# Nanobody variants against a Bacteroidota/Chlorobiota transcriptional regulator

Target, a transcriptional regulator from the Bacteroidota/Chlorobiota group (possibly one domain of it): MRLKKFNIEYGKTIFKSFSDVSRIRILNILSKKKEVSISDLEMILNFTQTKTSRHIYYLKNSGLLNSKNEDQFIFYSLREEALDIIDQIFEFLDKDDQLKKDLETYDTMYSNRELAKNKIELKTWK

Starting nanobody and first reference, numbered sequentially like the target: QVQLVESGGGLVQAEGSLRLSCLVSGDPSDYLYMGWYRQAPGKQREFVARIFESGDITYADSVRGRFTISKDNSKKTLYLQMGSLQPEDTAVYYCRLRDSRSYWGQGTQVTVSS

Co-folded model of the target and the binder:
Amino acid sequence: MRLKKFNIEYGKTIFKSFSDVSRIRILNILSKKKEVSISDLEMILNFTQTKTSRHIYYLKNSGLLNSKNEDQFIFYSLREEALDIIDQIFEFLDKDDQLKKDLETYDTMYSNRELAKNKIELKTWK
Amino acid sequence: QVQLVESGGGLVQAEGSLRLSCLVSGDPSDYLYMGWYRQAPGKQREFVARIFESGDITYADSVRGRFTISKDNSKKTLYLQMGSLQPEDTAVYYCRLRDSRSYWGQGTQVTVSS
């Protein structure tokens, strides 16, 4: 399903996506970083693969995510039509300590070259 | 502290080109993304283009292939190169910078005549 208009169904999908703390934490990262892999989310959020996959597929089947393949990784990003609404919600939530910690963990892992995007960059060096 | 000033709008004929600029004052070094939005009369403000701090870029479907977003860090300026302009592109164009909150410019008018 693709969300192309602001209507009741679009609003319902947004509210349902925010009705789970694990999905809120995933959506926060996606609203502030262009894209992430499932393995990145496992490490950043300390989720199991099963939990991460379930929530990512929920969000994708809801029409909120794009995916792309690059090397052996699948990257997920928010669709542009959804990003601004979701980002506005996070302007209210950005003071939350867990959400701040999640982004700090992302930044730390990026600096330590532990994210999927880092591993792709390494393959182009030698 | 952070202020955004758009420029480069104006009147242009259909199929023409225009380049918008957004001068950023203050220190935007920790921003998440910058972008361009537009609002036509009687419509809601809509997304046009976004560039993330990482350099990744996204476009609205309606402008993909016609518009190009770019940034010149040395000039603290965000650009929107608009090509193949159509009357439907007529709007006030706004620059946005997102860090922990959103900063918006005052807008620049773009009018595309047929």

All structures and effects on binding were computed, not measured.

## p.Phe52Gln/p.Ile57Asp/p.Ser100Asn

In the binder's CDR2, Phe52 packed against target Lys34 and Ile57 grazed it, while Ser100 in CDR3 lightly brushed target Asp94. The variant was a much poorer predicted binder. It could not be placed reliably on the target, and the swaps' separate effects were unresolved.

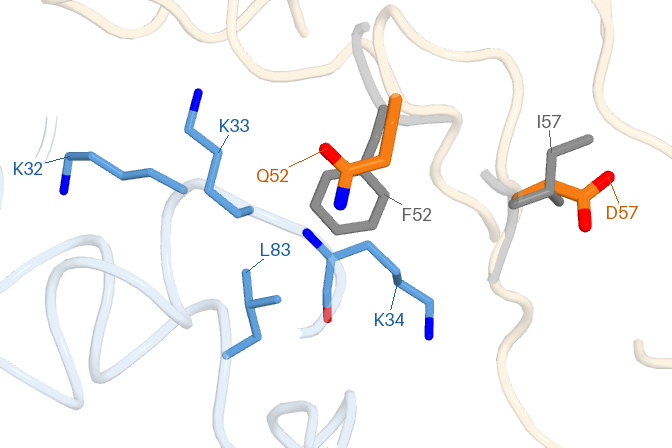
Close-up of p.Phe52Gln/p.Ile57Asp near target Lys32, Lys33, Lys34 and Leu83, with old side chains gray, new ones orange and target residues blue. Throughout, dashed lines are the polar contacts of just the one model drawn; the text goes by what most predictions agree on, which may be fewer bonds.

## p.Leu32Ile/p.Arg50Asn/p.Arg96Asn

Binder Leu32 (CDR1) rested on target Lys32. Arg50 (CDR2) touched target Leu83 and formed salt bridges with Glu80 and Asp84, and Arg96 (CDR3) bridged to target Asp84, Asp87 and Glu91. The calculation strongly disfavored the combination. No dependable binding mode emerged, plausibly because two positive charges facing an acidic helix were removed together.

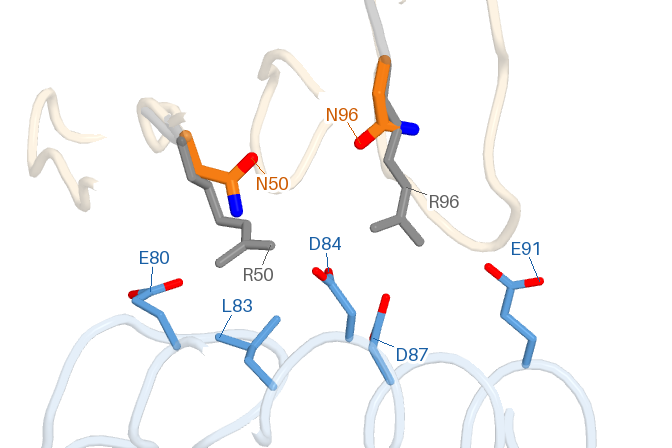
Close-up of p.Arg50Asn/p.Arg96Asn with target Glu80, Leu83, Asp84, Asp87 and Glu91.

## p.Ser102Ala

Binder Ser102 in CDR3 was hydrogen-bonded to target Glu91. Its replacement with alanine was computed to be unfavorable. The variant's position on the target was uncertain, but since alanine differs only in lacking the hydroxyl, that bond probably mattered.

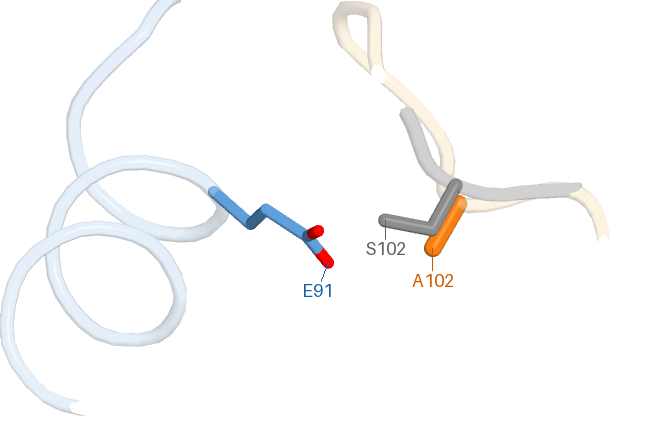
Close-up of p.Ser102Ala with target Glu91.

## p.Phe52Leu

Binder Phe52, which lay against target Lys34, became leucine. This swap was predicted to destabilize the complex greatly. No convincing arrangement was found, suggesting that hydrophobicity alone could not replace a flat ring against the lysine's carbon chain.

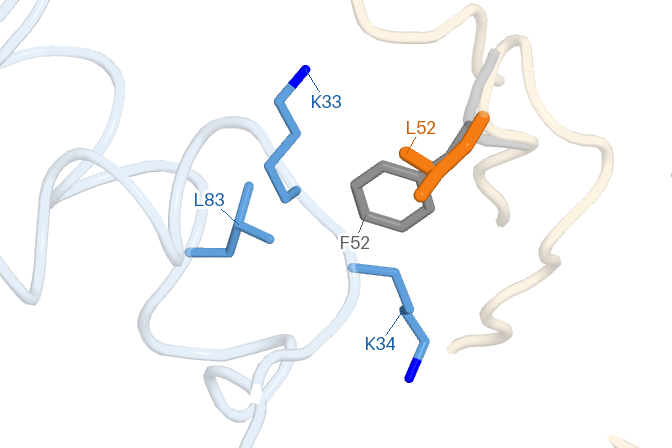
Close-up of p.Phe52Leu with target Lys33, Lys34 and Leu83.

## p.Arg98Thr

Binder Arg98 in CDR3 formed salt bridges with target Asp87, Glu91 and Asp94, although it also sat near the like charge of target Lys32. Threonine made the nanobody a far poorer predicted binder. Its contacts could not be assigned, but losing the salt bridges probably outweighed any relief from repulsion.

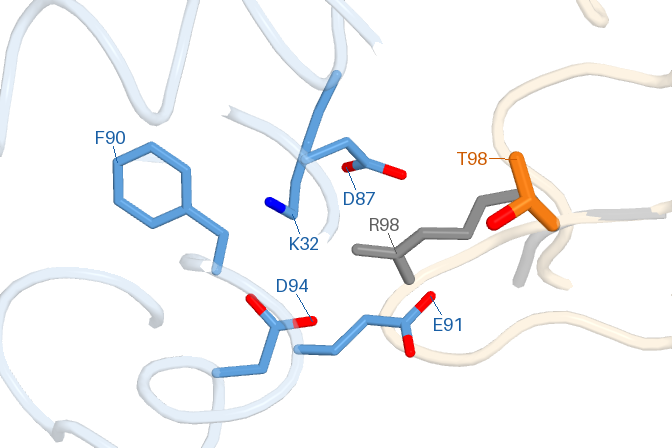
Close-up of p.Arg98Thr with target Lys32, Asp87, Glu91 and Asp94.

## p.Thr58Arg/p.Ser102Tyr

Binder Thr58 (CDR2) packed against target Lys34 and Glu80 and hydrogen-bonded to the latter, while binder Ser102 bonded to target Glu91. The pair was disfavored by the calculation. The complex was poorly defined, and either bulky replacement could have disrupted a short-range polar contact.

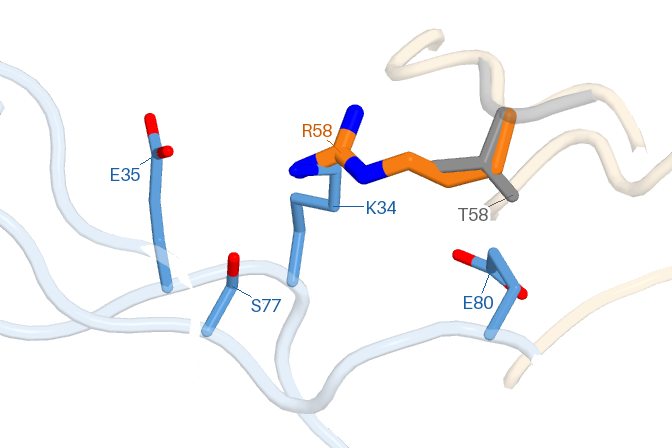
Close-up of p.Thr58Arg with target Lys34, Glu35, Ser77 and Glu80.

## p.Arg96Lys

Binder Arg96, paired with target Asp84, Asp87 and Glu91, became lysine. The swap was computed to be favorable, and the variant became the reference. Lys96 kept the positive charge but bridged only to target Asp84, so the contacts did not explain the gain. A slimmer cation may have fitted more easily.

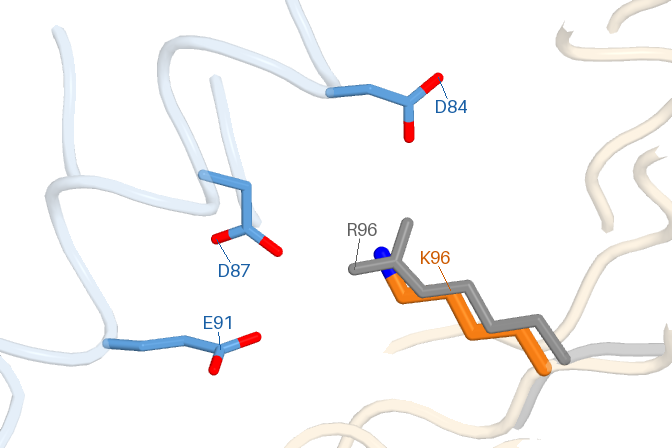
Close-up of p.Arg96Lys with target Asp84, Asp87 and Glu91.

## p.Leu32Gln/p.Phe52Asp/p.Ser102Trp

In the new reference, binder Leu32 touched target Lys32, binder Phe52 spanned target Lys32, Lys33 and Lys34, and binder Ser102 still bonded to target Glu91. Together the swaps were predicted to destabilize the complex severely. No trustworthy contacts could be read. Lost nonpolar packing, the missing hydroxyl or tryptophan's bulk could each have contributed.

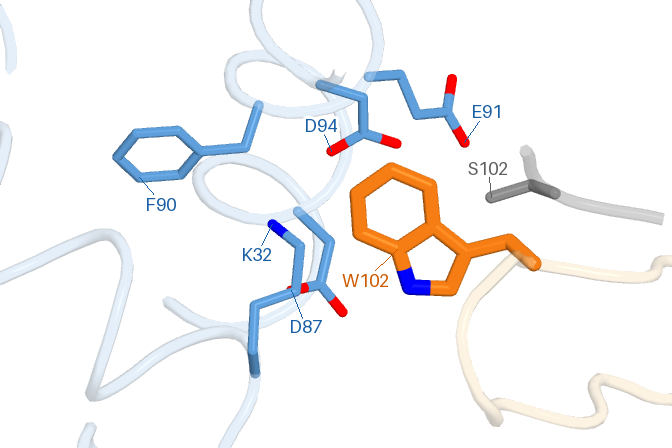
Close-up of p.Ser102Trp with target Asp87, Phe90, Glu91 and Asp94.

## p.Asp56Thr

Binder Asp56 in CDR2 packed against target Lys34 and, in this reference, formed a salt bridge with target Lys117. The calculation heavily disfavored threonine. The variant lacked a well-defined binding position, perhaps because a negative charge suited this lysine-rich surface.

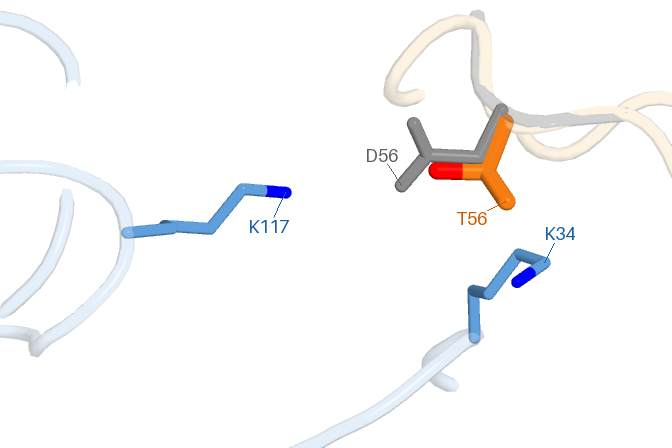
Close-up of p.Asp56Thr with target Lys34 and Lys117.

## p.Phe52Lys

Lysine replaced binder Phe52, whose ring lay along target Lys32, Lys33 and Lys34. The result was a much poorer predicted binder. Its placement was unreliable. Loss of the ring was a likely cause, as with leucine, and repulsion from the target lysines may have compounded it.

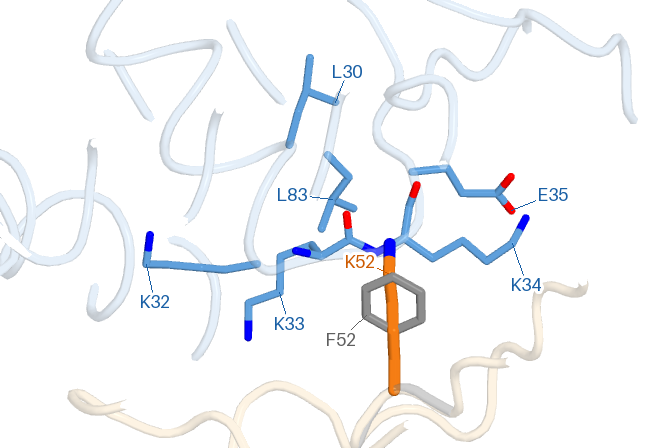
Close-up of p.Phe52Lys with target Lys32, Lys33, Lys34 and Leu83.

## p.Phe52Ile/p.Asp56Glu

Binder Phe52 contacted target Lys32 through Lys34, and binder Asp56 contacted target Lys34 and Lys117. The double swap was computed to be highly unfavorable. No settled complex resulted. The missing ring could have sufficed, so the effect of lengthening the acidic side chain remained unknown.

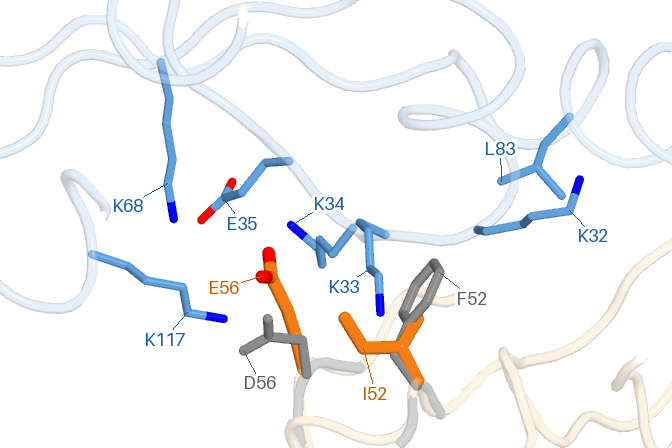
Close-up of p.Phe52Ile/p.Asp56Glu with target Lys32, Lys33, Lys34 and Lys117.

## p.Ser102Met

Methionine replaced binder Ser102, the hydrogen-bond partner of target Glu91. The calculation strongly disfavored it. The new contacts were uncertain, but all replacements tried here were consistent with a need for a small hydroxyl-bearing residue beside the carboxylate.

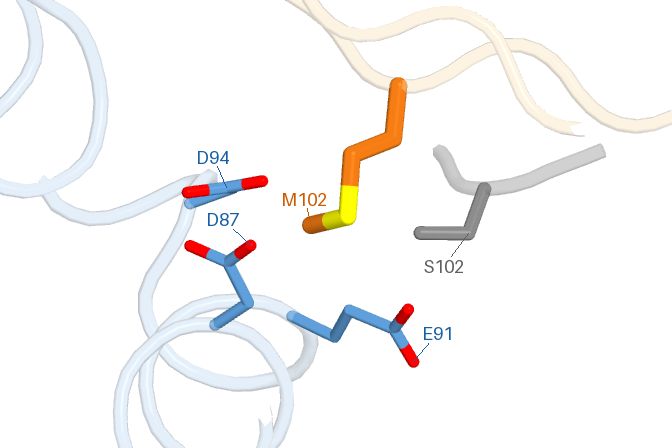
Close-up of p.Ser102Met with target Asp87, Glu91 and Asp94.

## p.Leu32Tyr/p.Phe52Tyr

Binder Leu32 lay on target Lys32, and binder Phe52 on target Lys32 through Lys34. With tyrosine at both positions, the variant was a far better predicted binder and became the reference. Tyr52 preserved the lysine packing, while binder Tyr32 retained target Lys32 and reached target Leu103. Binder Lys96 also gained a salt bridge with target Asp87. Keeping one ring while adding another probably extended the packed surface, although neither swap was tested alone.

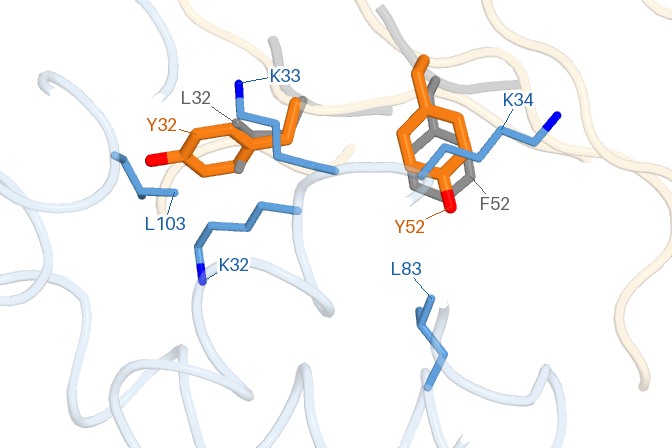
Close-up of p.Leu32Tyr/p.Phe52Tyr with target Lys32, Lys33, Lys34, Leu83 and Leu103.

## p.Tyr33Trp

Binder Tyr33 in CDR1 packed against target Leu83 and Asp87 and hydrogen-bonded to Asp87. Tryptophan was predicted to stabilize the complex and was carried forward. Trp33 instead bonded to the backbone of target Ser31 and packed against target Lys32. The indole probably suited this site by offering both a broad face for the lysine and an NH donor for the backbone.

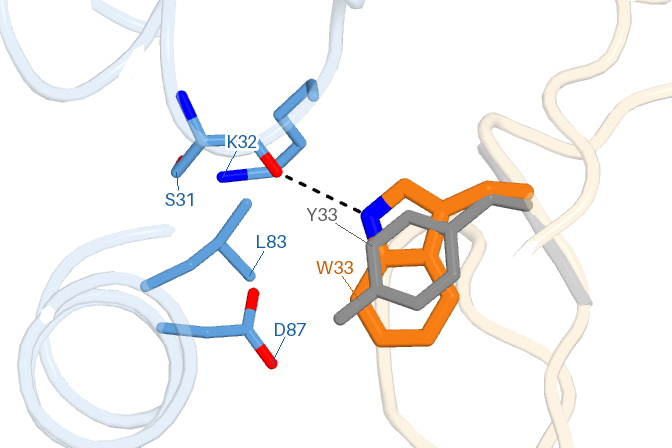
Close-up of p.Tyr33Trp with target Ser31, Lys32, Leu83 and Asp87.

## p.Tyr52Pro

Binder Tyr52, packed along target Lys32 through Lys34, became proline. The swap was computed to be very unfavorable. Pro52 made no persistent target contact. Binder Thr58 lost its Lys34 packing and traded its Glu80 hydrogen bond for packing, and framework Tyr37 stopped packing against target Asp84. New contacts from binder Tyr32 to target Asp107 and Trp33 to target Asp87 evidently did not compensate. The aromatic ring again seemed important, and proline may also have distorted CDR2.

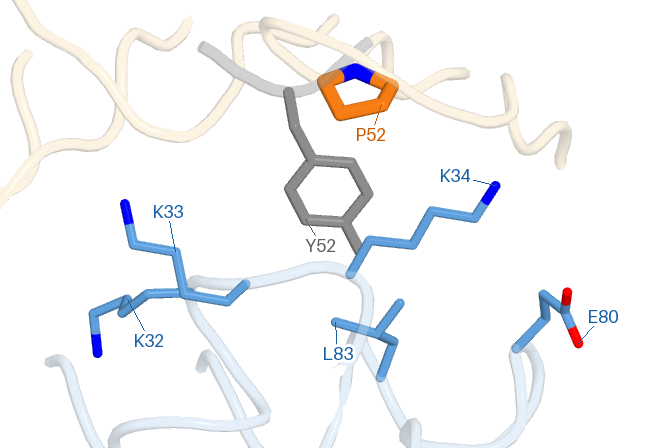
Close-up of p.Tyr52Pro with target Lys32, Lys33, Lys34, Glu80 and Leu83.

## p.Ser29Phe/p.Asp30Asn/p.Arg101Ser

Binder Ser29 and Asp30 (CDR1) and Arg101 (CDR3) had no lasting contact with the target. The calculation favored the triple swap, which became the reference. Phe29 and Asn30 also stayed clear of the target, and Ser101 only skimmed target Asp94. Binder Tyr32, however, gained packing against target Tyr106 and Asp107 and a hydrogen bond to Asp107. The benefit may have come indirectly through loop positioning and could not be credited to any one swap.

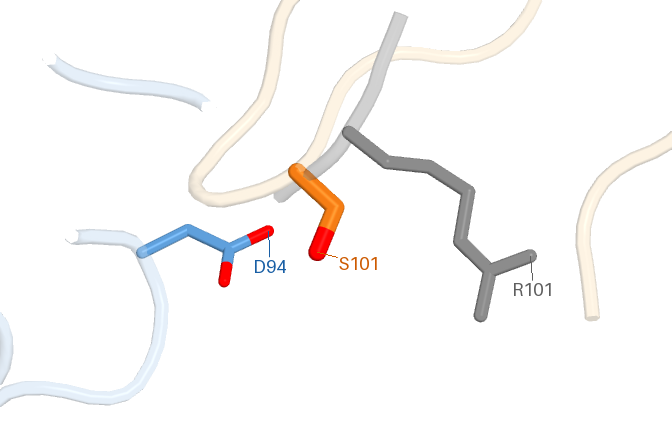
Close-up of p.Arg101Ser with target Asp94.

## Final design and target preferences

The best design carried p.Ser29Phe/p.Asp30Asn/p.Leu32Tyr/p.Tyr33Trp/p.Phe52Tyr/p.Arg96Lys/p.Arg101Ser. It was a far better predicted binder than the starting nanobody, with a confidently modelled interface.

Final sequence: QVQLVESGGGLVQAEGSLRLSCLVSGDPFNYYWMGWYRQAPGKQREFVARIYESGDITYADSVRGRFTISKDNSKKTLYLQMGSLQPEDTAVYYCKLRDSSSYWGQGTQVTVSS

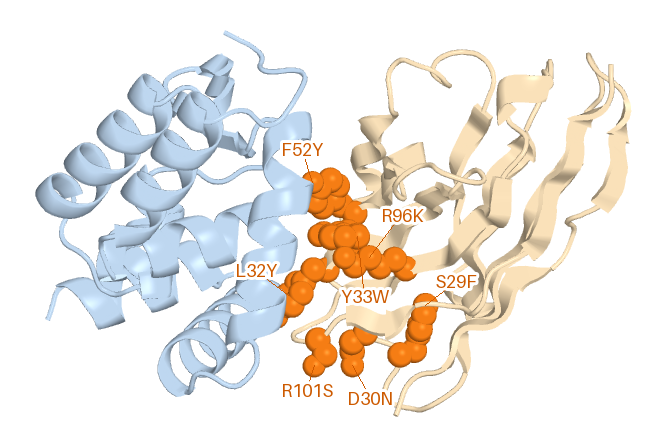
The whole final complex, with the target pale blue, the binder pale orange and side chains that differ from the start as orange spheres.

The predictions favored aromatic side chains around the target's Lys32–Lys34 stretch. Binder Tyr52 covered Lys33 and Lys34, Trp33 engaged Lys32 and the Ser31 backbone, and Tyr32 linked Lys32 to the target helix bearing Leu103, Tyr106 and Asp107. Binder Asp56 packed against target Lys34, and Glu53, never varied, bonded to target Tyr110.

Along the target's acidic helix, the predictions favored positive charges and hydroxyl groups. Binder Arg50 paired with Glu80 and Asp84, Lys96 finally with Asp87 and Glu91, and Arg98 with Asp87. Binder Thr58 bonded to Glu80 and Ser102 to Glu91, while the unchanged framework residues Tyr37 and Phe47 met Asp84 and Glu80, respectively.

Single swaps argued against a nonaromatic residue at binder position 52, replacing the charged Asp56 or Arg98 with threonine, and removing the Ser102 hydroxyl. Neutralizing Arg50 and Arg96 or enlarging Thr58 was disfavored only in combinations, making those cautions less certain.